The target was a bacterial RusA family crossover junction endodeoxyribonuclease.

Target sequence: MGVGFNPIVLPGNPIPKQRPRLSRYGKAYDPQCKEKKDTQLQLYNQWQCGVLKCAIGIDFKFVFHPPKSWSKKRKAACCEYSHTIPCDVDNLVKFYMDCMNGIVFHDDRQVIDITATKTYAMGDGNTKICLRVFDDE

Starting minibinder sequence: SVRVLVASDEDFIFKLRLEELPGDNSLMRIKISIKRPNPKKGGLNNLTIQDIVAKKDLLRVIKSILRFAADNFDGMEDFRKILEKEVEEFLQ

The two are predicted to dock like this:
């Protein structure tokens, strides 16, 4: 049984992991460096428990704001169009776990339990992250 | 309609649930669950992912999730290969 913490709530549409790209000098770089740094700063500000070293569980809820161009009728039923979100859930999980490494937990192997969903909903987009601790050595 | 594939080996249990969306038979709601019934302290023991996927993309998306799972569950690579074949047959 895991121990719960206050949820981390990151504002804005969730960000999926992109693959590295090459610079004009032929060196691989992370095209999402700014998004990662901004996300890490928000994690650091919201997560007050230090870097966990125990087994943990992570529950992700990814909420996207529907496109502004949609009709009022389509926006009112936006959750029915969650399949049109242009990214896969596993890439969302990858981005946020990458950001959490070194801030929330020390090593990806600590993560023993993951749940993840994505949906459209009215309101601002956000990423809700709930941590659970399994303190059983 | 709802279809379910369940597969297991000595170490893992896999469940895939496919549900057609009302009003659009080109789309599927998928739920993938992978569990290690005898938990270990290192690495993933439980994974649950839900998504809505076009039928034409089902195999690609499910394989991506299986790859993610194999990267995070210790010792799942042989089972992943079996699951990909099982899923291919199931989706036919």

All structures and binding changes described here were computational predictions, not experimental observations.

Trial 1 introduced G43A+L47R+S64Y, and recognition of the target was predicted to deteriorate. In the starting binder, the loop residue Gly43 made a backbone hydrogen bond with the target's Arg109, Leu47 on strand 4 packed against its Ile114, and Ser64 on helix 1 hydrogen-bonded to its Asp90. The variant had no reliable bound structure. Charge beside a hydrophobic residue or bulk at a small polar site could have been responsible, and the starting sequence remained the working design.

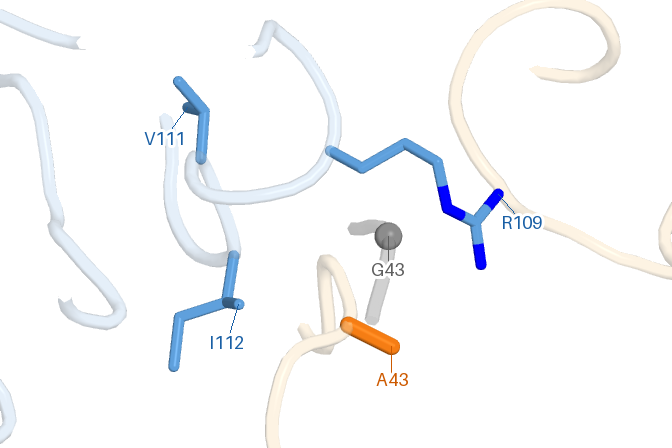
G43A overlaid on the earlier pose near target Arg109, Val111 and Ile112, with the old side chain gray, the new one orange and target residues blue. Only one of the repeated predictions is pictured each time, with dashes for its possible hydrogen bonds; a bond that most other predictions lack is treated as absent in the text.

In trial 2, the K41M variant seemed, by prediction, to bind about as strongly as the working design. The binder's loop residue Lys41 only grazed the target's Arg109 and Ile112, and methionine grazed Arg109 alone. This peripheral charge appeared dispensable, but the mutation was not kept.

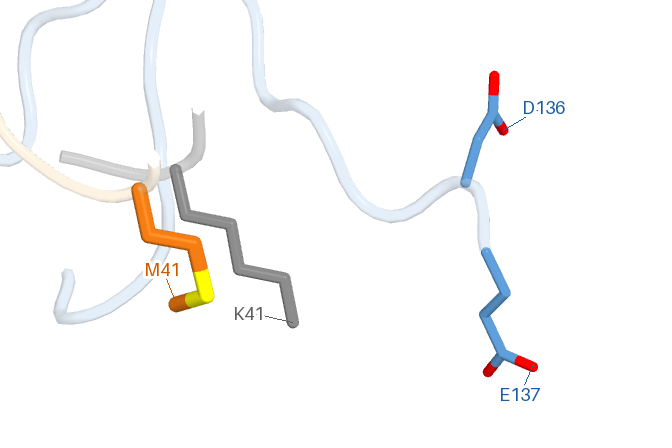
K41M, shown with target Asp136 and Glu137.

Trial 3, T48A+Q50K+F68L, likely disfavored complex formation. On binder strand 4, Thr48 had made backbone hydrogen bonds with the target's Ile114 and Ala116, and Gln50 with Ala116, pairing the strands edge to edge. The binder's Phe68 had rested on the target's helical Asp90, Val93 and Lys94. The variant could not be placed confidently. Alanine favors strands less than threonine does, and leucine covers less surface than phenylalanine, so either might have contributed.

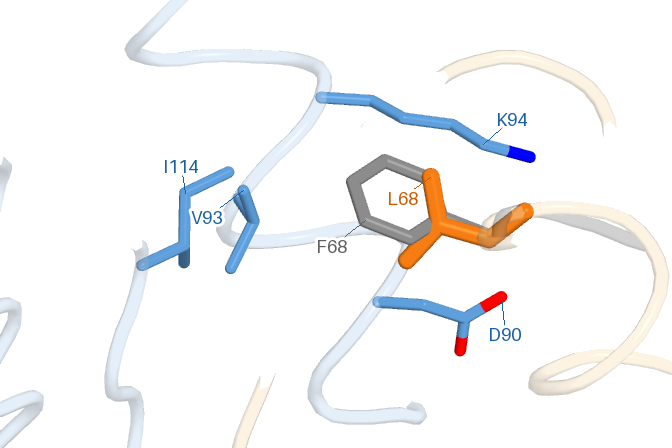
F68L overlaid on the earlier pose near target Asp90, Val93, Lys94 and Ile114.

With I49R+Q50W+I52A in trial 4, recognition was again expected to deteriorate. The binder's Ile49, Gln50 and Ile52, all on strand 4, had packed against the target's Val89, Thr117 and His83, respectively. No dependable complex emerged. Arginine was plausibly a poor partner for the nonpolar valine, although its effect could not be separated from the others.

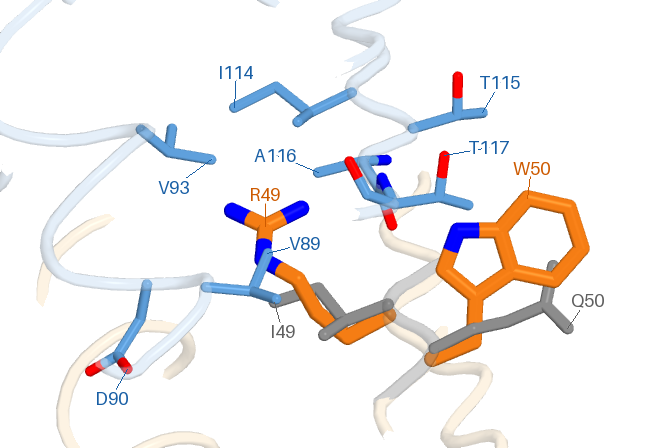
Q50W and I49R overlaid on the earlier pose near target Val89 and Ile114 through Thr117.

In trial 5, the P39L+L44M+N45Q variant appeared in the model to bind far more strongly than the working design. All three mutations lay in the binder loop leading into strand 4. Gln45 kept asparagine's backbone hydrogen bond with the target's Ile112 and added packing against it. Met44 retained leucine's contacts with the target's Ile112 and Ile114 but not with Asp113, while position 39 made no lasting contact before or after. Better packing or a loop relieved of a rigid proline might have helped, but no single mutation could be credited. This variant became the working design.

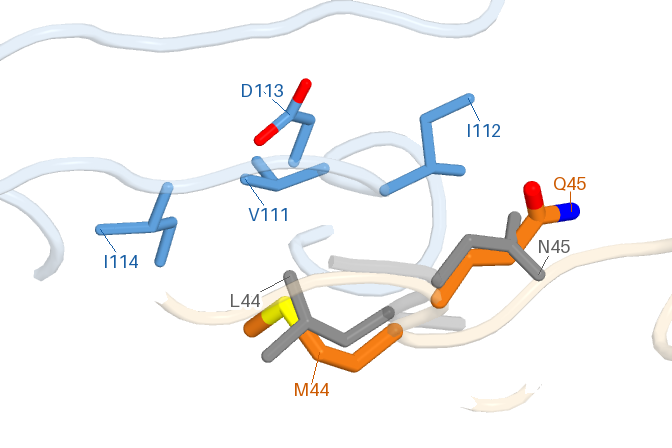
L44M and N45Q beside target Val111, Ile112, Asp113 and Ile114.

Trial 6, T48S+L59P+F68R, likely disfavored complex formation by a wide margin. The binder's Thr48 had packed on the target's Thr115 besides pairing with its strand, and Phe68 had covered the target's Val93 and its neighbors. The binder's Leu59 had no stable target contact, but proline there could have disrupted helix 1. The variant's binding mode was unresolved.

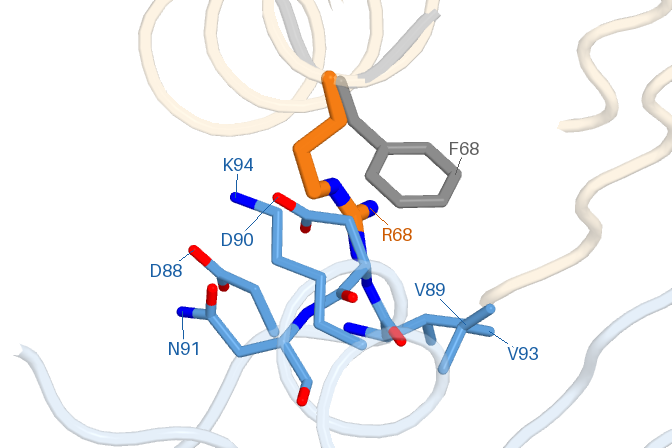
F68R overlaid on the earlier pose near target Asp90, Val93 and Lys94.

When I49L+Q50W+D51E was made in trial 7, predicted recognition deteriorated sharply. These strand 4 positions had supplied packing on the target's Val89, a backbone bond to its Ala116 and a salt bridge to its Lys118, respectively. No trustworthy pose was found. Since two of the mutations were conservative, either this stretch was sensitive to shape or the bulky tryptophan was poorly accommodated.

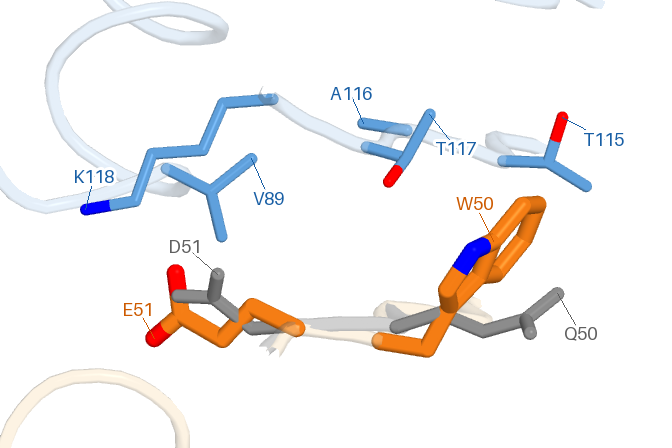
D51E and Q50W near target Val89 and Thr115 through Lys118.

In trial 8, the Q45N reversion seemed to have about the same computed affinity as the working design. Asparagine preserved the backbone hydrogen bond to the target's Ile112 but lost the packing against it. That packing was therefore unlikely to explain the gain in trial 5. The working design kept Gln45.

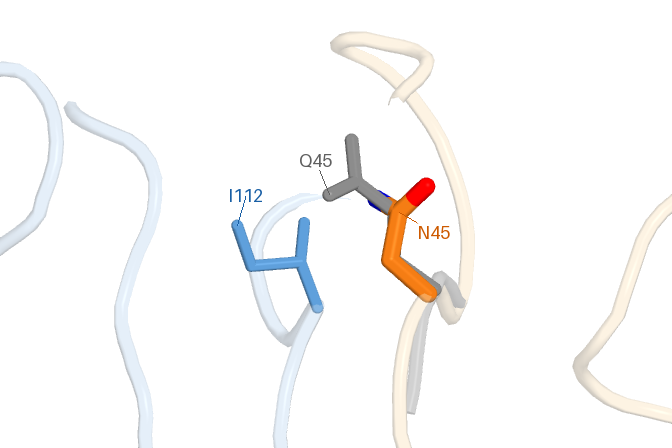
Q45N beside target Ile112.

Trial 9, M44L+D51M+I52G, likely left complex formation unaffected. The binder's Leu44 regained contact with the target's Asp113. On strand 4, Met51 gave up the salt bridge to the target's Lys118 but packed on that residue and Val89, and Gly52 brushed the target's Thr84 and Lys118 where isoleucine had brushed His83. The binder's Gln50 also gained a backbone bond to Lys118. These new contacts may have offset the lost charge pair. The mutations were not carried forward.

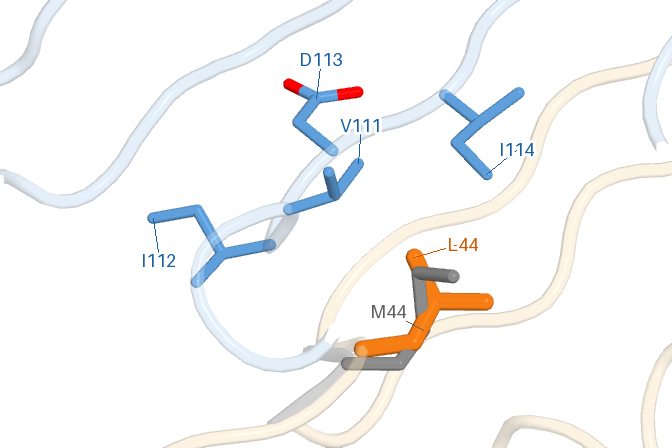
M44L beside target Val111, Ile112, Asp113 and Ile114.

With T48L+I49Y+S64Y in trial 10, recognition was predicted to deteriorate greatly. The binder's Thr48 and Ile49 had lain against the target's strand and Val89, and Ser64 had bonded to its Asp90. The model gave no confident arrangement for the variant. Every replacement was larger, which suggested crowding at one or more of these sites.

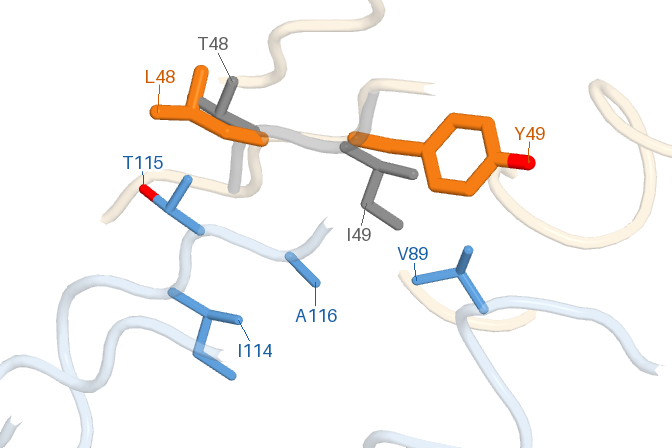
T48L and I49Y overlaid on the earlier pose near target Val89, Ile114, Thr115 and Ala116.

In trial 11, the G43V+N46D+D51E variant appeared to bind far less strongly in the prediction. On binder strand 4, Asp46 kept the backbone bonds to the target's Ile112 and Ile114 but placed a negative charge close to its Asp113. The binder's Val43 lost glycine's backbone bond to the target's Arg109 and only skimmed Ile112, whereas Glu51 preserved the salt bridge to the target's Lys118 and packed on Val89. Charge repulsion and a less flexible loop were both plausible causes.

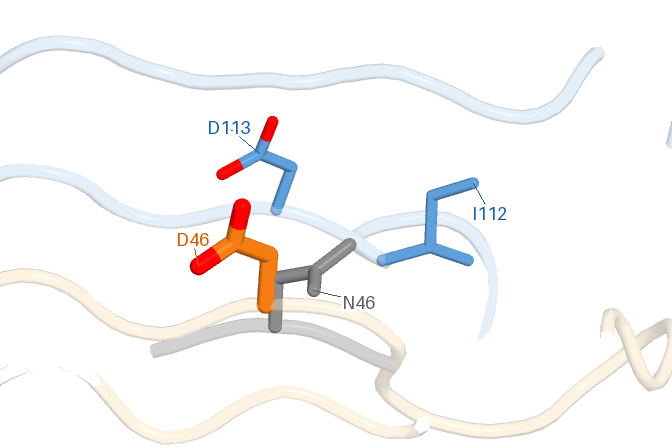
N46D beside target Ile112 and Asp113.

Trial 12, L27T+V61Y+F68N, likely disfavored complex formation severely. Leu27 on binder strand 3 had packed on the target's His83, and Val61 on helix 1 had lightly touched its Asp88. Asparagine at binder position 68 offered little of the nonpolar surface that phenylalanine had laid on the target's helix. Without a credible pose, this remained only one possible explanation.

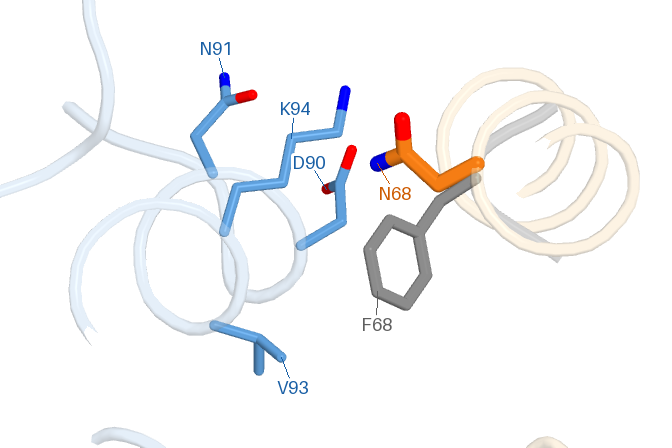
F68N overlaid on the earlier pose near target Asp90, Asn91, Val93 and Lys94.

When R60E was made in trial 13, predicted recognition continued essentially unaltered. Arg60 on binder helix 1 had formed a salt bridge with the target's Asp88, whereas glutamate made no persistent contact. The backbone bond between the binder's Gln50 and the target's Lys118 appeared again. Either it compensated or the salt bridge contributed little, as is common for solvent-exposed pairs. Arg60 was retained.

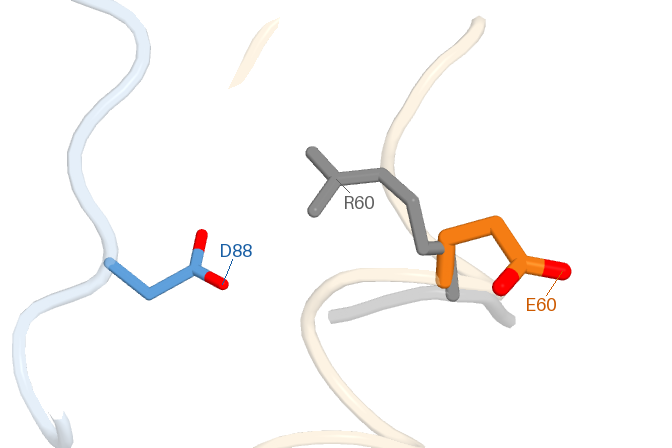
R60E near target Asp88.

In trial 14, the T48S+S64F+I65V variant seemed to have a much weaker modelled affinity, and its position on the target was uncertain. The binder's Ser64 had hydrogen-bonded to the target's Asp90, which Ile65 only grazed. Phenylalanine could not supply that side-chain bond and, like the earlier tyrosines, demanded more room. Serine at binder position 48 also lacked threonine's methyl group, which may have mattered for packing on the target's Thr115.

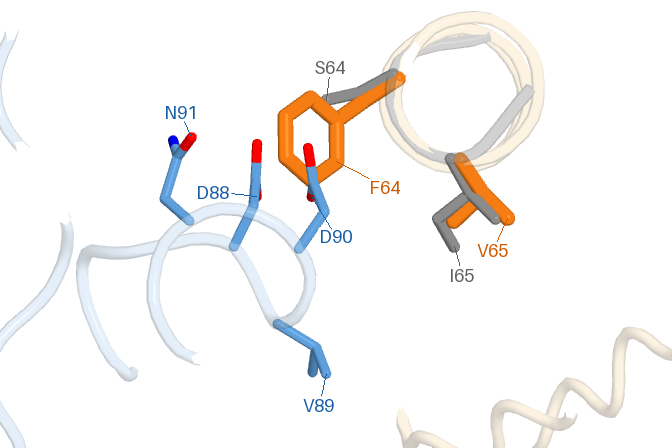
S64F and I65V overlaid on the earlier pose near target Asp88 through Asn91.

Trial 15, A54S, likely favored complex formation. Ala54 on binder strand 4 had made only glancing contact with the target's His83, and serine had no steady partner. The binder's Gln50 gained the backbone bond to the target's Lys118, extending the strand pairing. That bond had also appeared in trials 9 and 13 without a net benefit, so the contacts did not fully explain the result. A54S joined the working design.

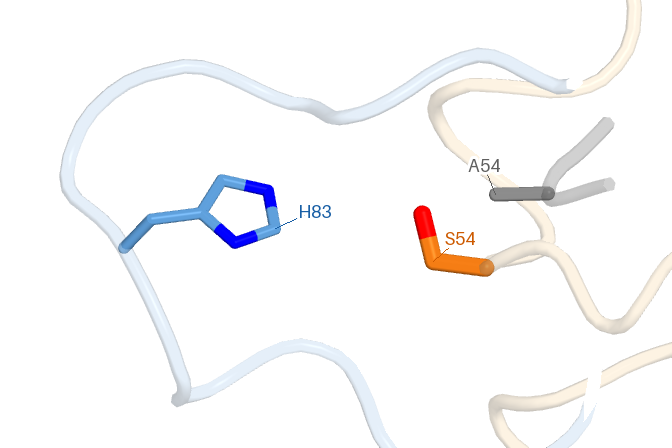
A54S near target His83.

With D24M in trial 16, recognition was expected to remain much the same. The binder's loop residue Asp24 had no regular contact with the target, and methionine only just reached its Ala77. So marginal a contact probably buried little surface, and the mutation was set aside.

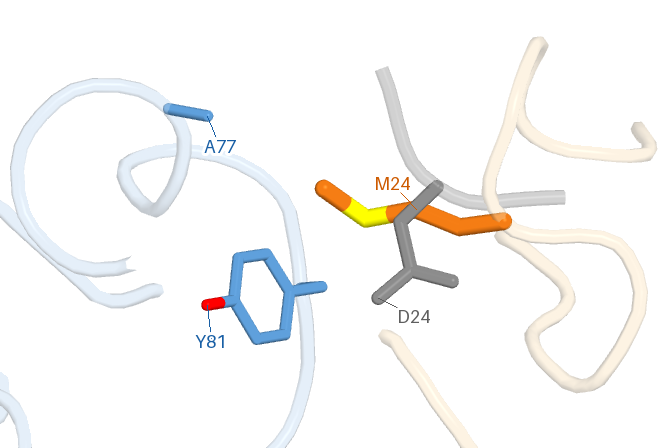
D24M near target Ala77 and Tyr81.

In trial 17, the N38K+G42F+L59P variant appeared by computation to bind far less strongly, with no well-defined complex. None of the original binder residues had contacted the target consistently, which pointed to an effect on the binder's own structure. Proline could have broken helix 1, as suspected in trial 6, and replacing Gly42 could have restricted the loop.

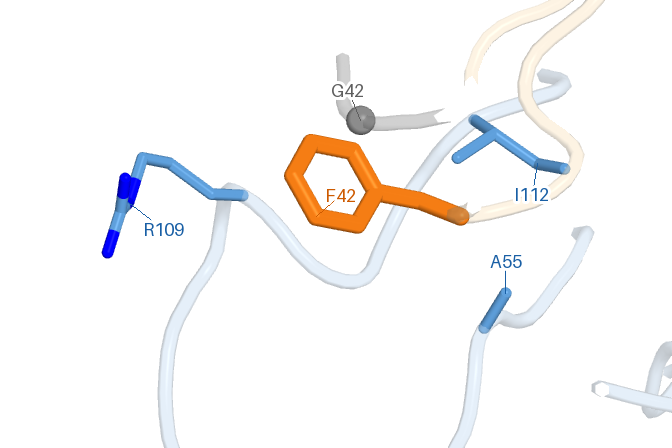
G42F overlaid on the earlier pose near target Ala55, Arg109 and Ile112.

Trial 18, L27V+M44E+F68H, likely disfavored complex formation strongly. In the working design, Leu27 now packed on the target's Cys79, Met44 on its Ile112 and Ile114, and Phe68 on its helix. The variant could not be positioned with confidence. Each mutation reduced nonpolar surface, and glutamate would have put a charge beside the isoleucines, so poorer hydrophobic packing was a reasonable inference.

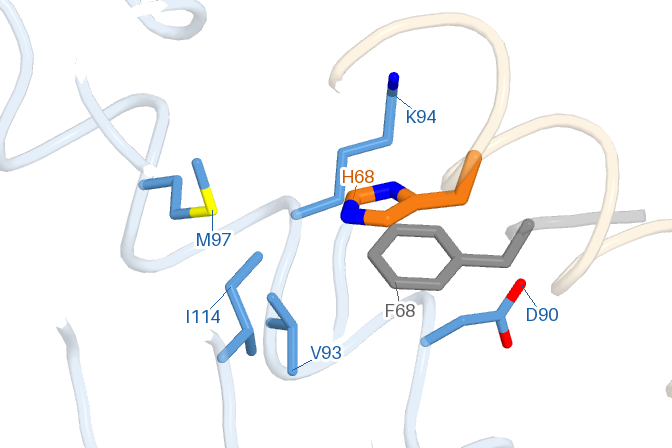
F68H near target Asp90, Val93, Lys94, Met97 and Ile114.

When N46Y was made in trial 19, predicted recognition deteriorated steeply. Tyrosine kept the backbone bonds to the target's Ile112 and Ile114 and the packing on Asp113, and the binder's Gly43 regained its bond to the target's Arg109. However, the binder's Met44, Gln50 and Asp51 lost their contacts with the target's Ile112, Lys118 and Val89, respectively. The large ring may have shifted the strand, loosening contacts at both ends. Asn46 was kept.

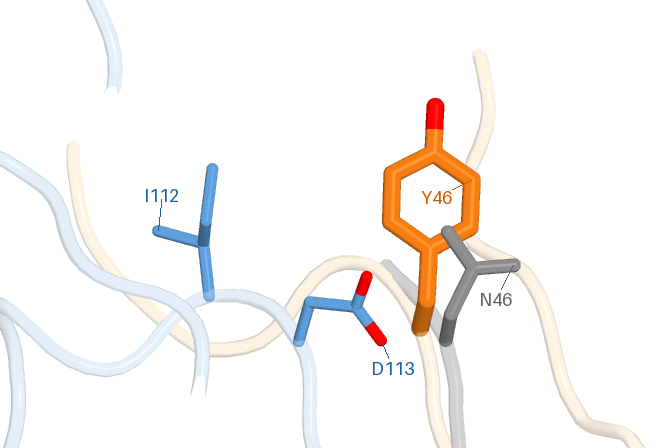
N46Y beside target Ile112 and Asp113.

The best design overall came from trial 15 and carried P39L+L44M+N45Q+A54S. It had a confidently modelled interface and was predicted to bind far more strongly than the starting design.

Final sequence: SVRVLVASDEDFIFKLRLEELPGDNSLMRIKISIKRPNLKKGGMQNLTIQDIVSKKDLLRVIKSILRFAADNFDGMEDFRKILEKEVEEFLQ

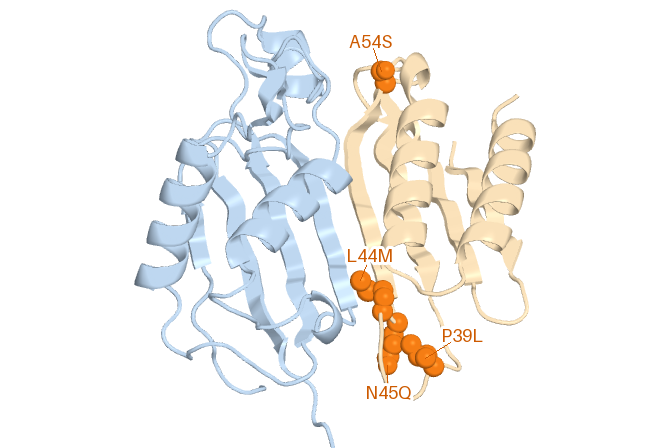
The final complex, with the target pale blue, the binder pale orange and side chains that differ from the start as orange spheres.

The predictions favored a binder whose residues 45 to 50 paired, backbone to backbone, with the target from Ile112 to Lys118. Along this edge they favored a compact, neutral Asn46 beside the target's Asp113, with Thr48 against its Thr115 and Gln50 against its Thr117. Hydrophobic side chains suited the nonpolar patches: methionine or leucine at binder position 44 on the target's Ile112 and Ile114, Leu47 on its Ile114, Ile49 on its Val89 and Leu27 on its Cys79. On helix 1, they favored a small hydrogen-bonding Ser64 at the target's Asp90, and Phe68 across its Asp90, Val93 and Lys94. Most of these preferences were inferred from combined mutations.

The salt bridges from the binder's Asp51 and Arg60 appeared replaceable, position 45 accepted either amide, and the peripheral positions 24 and 41 tolerated methionine. Away from direct contact, the predictions favored Ser54, and Leu39 as part of the altered loop. The clearest feature to avoid was tyrosine at binder position 46. Less certainly, the predictions also argued against negative charge there, aromatic residues at 64, proline in helix 1, loss of the loop glycines, and charged or polar replacements at the hydrophobic contacts.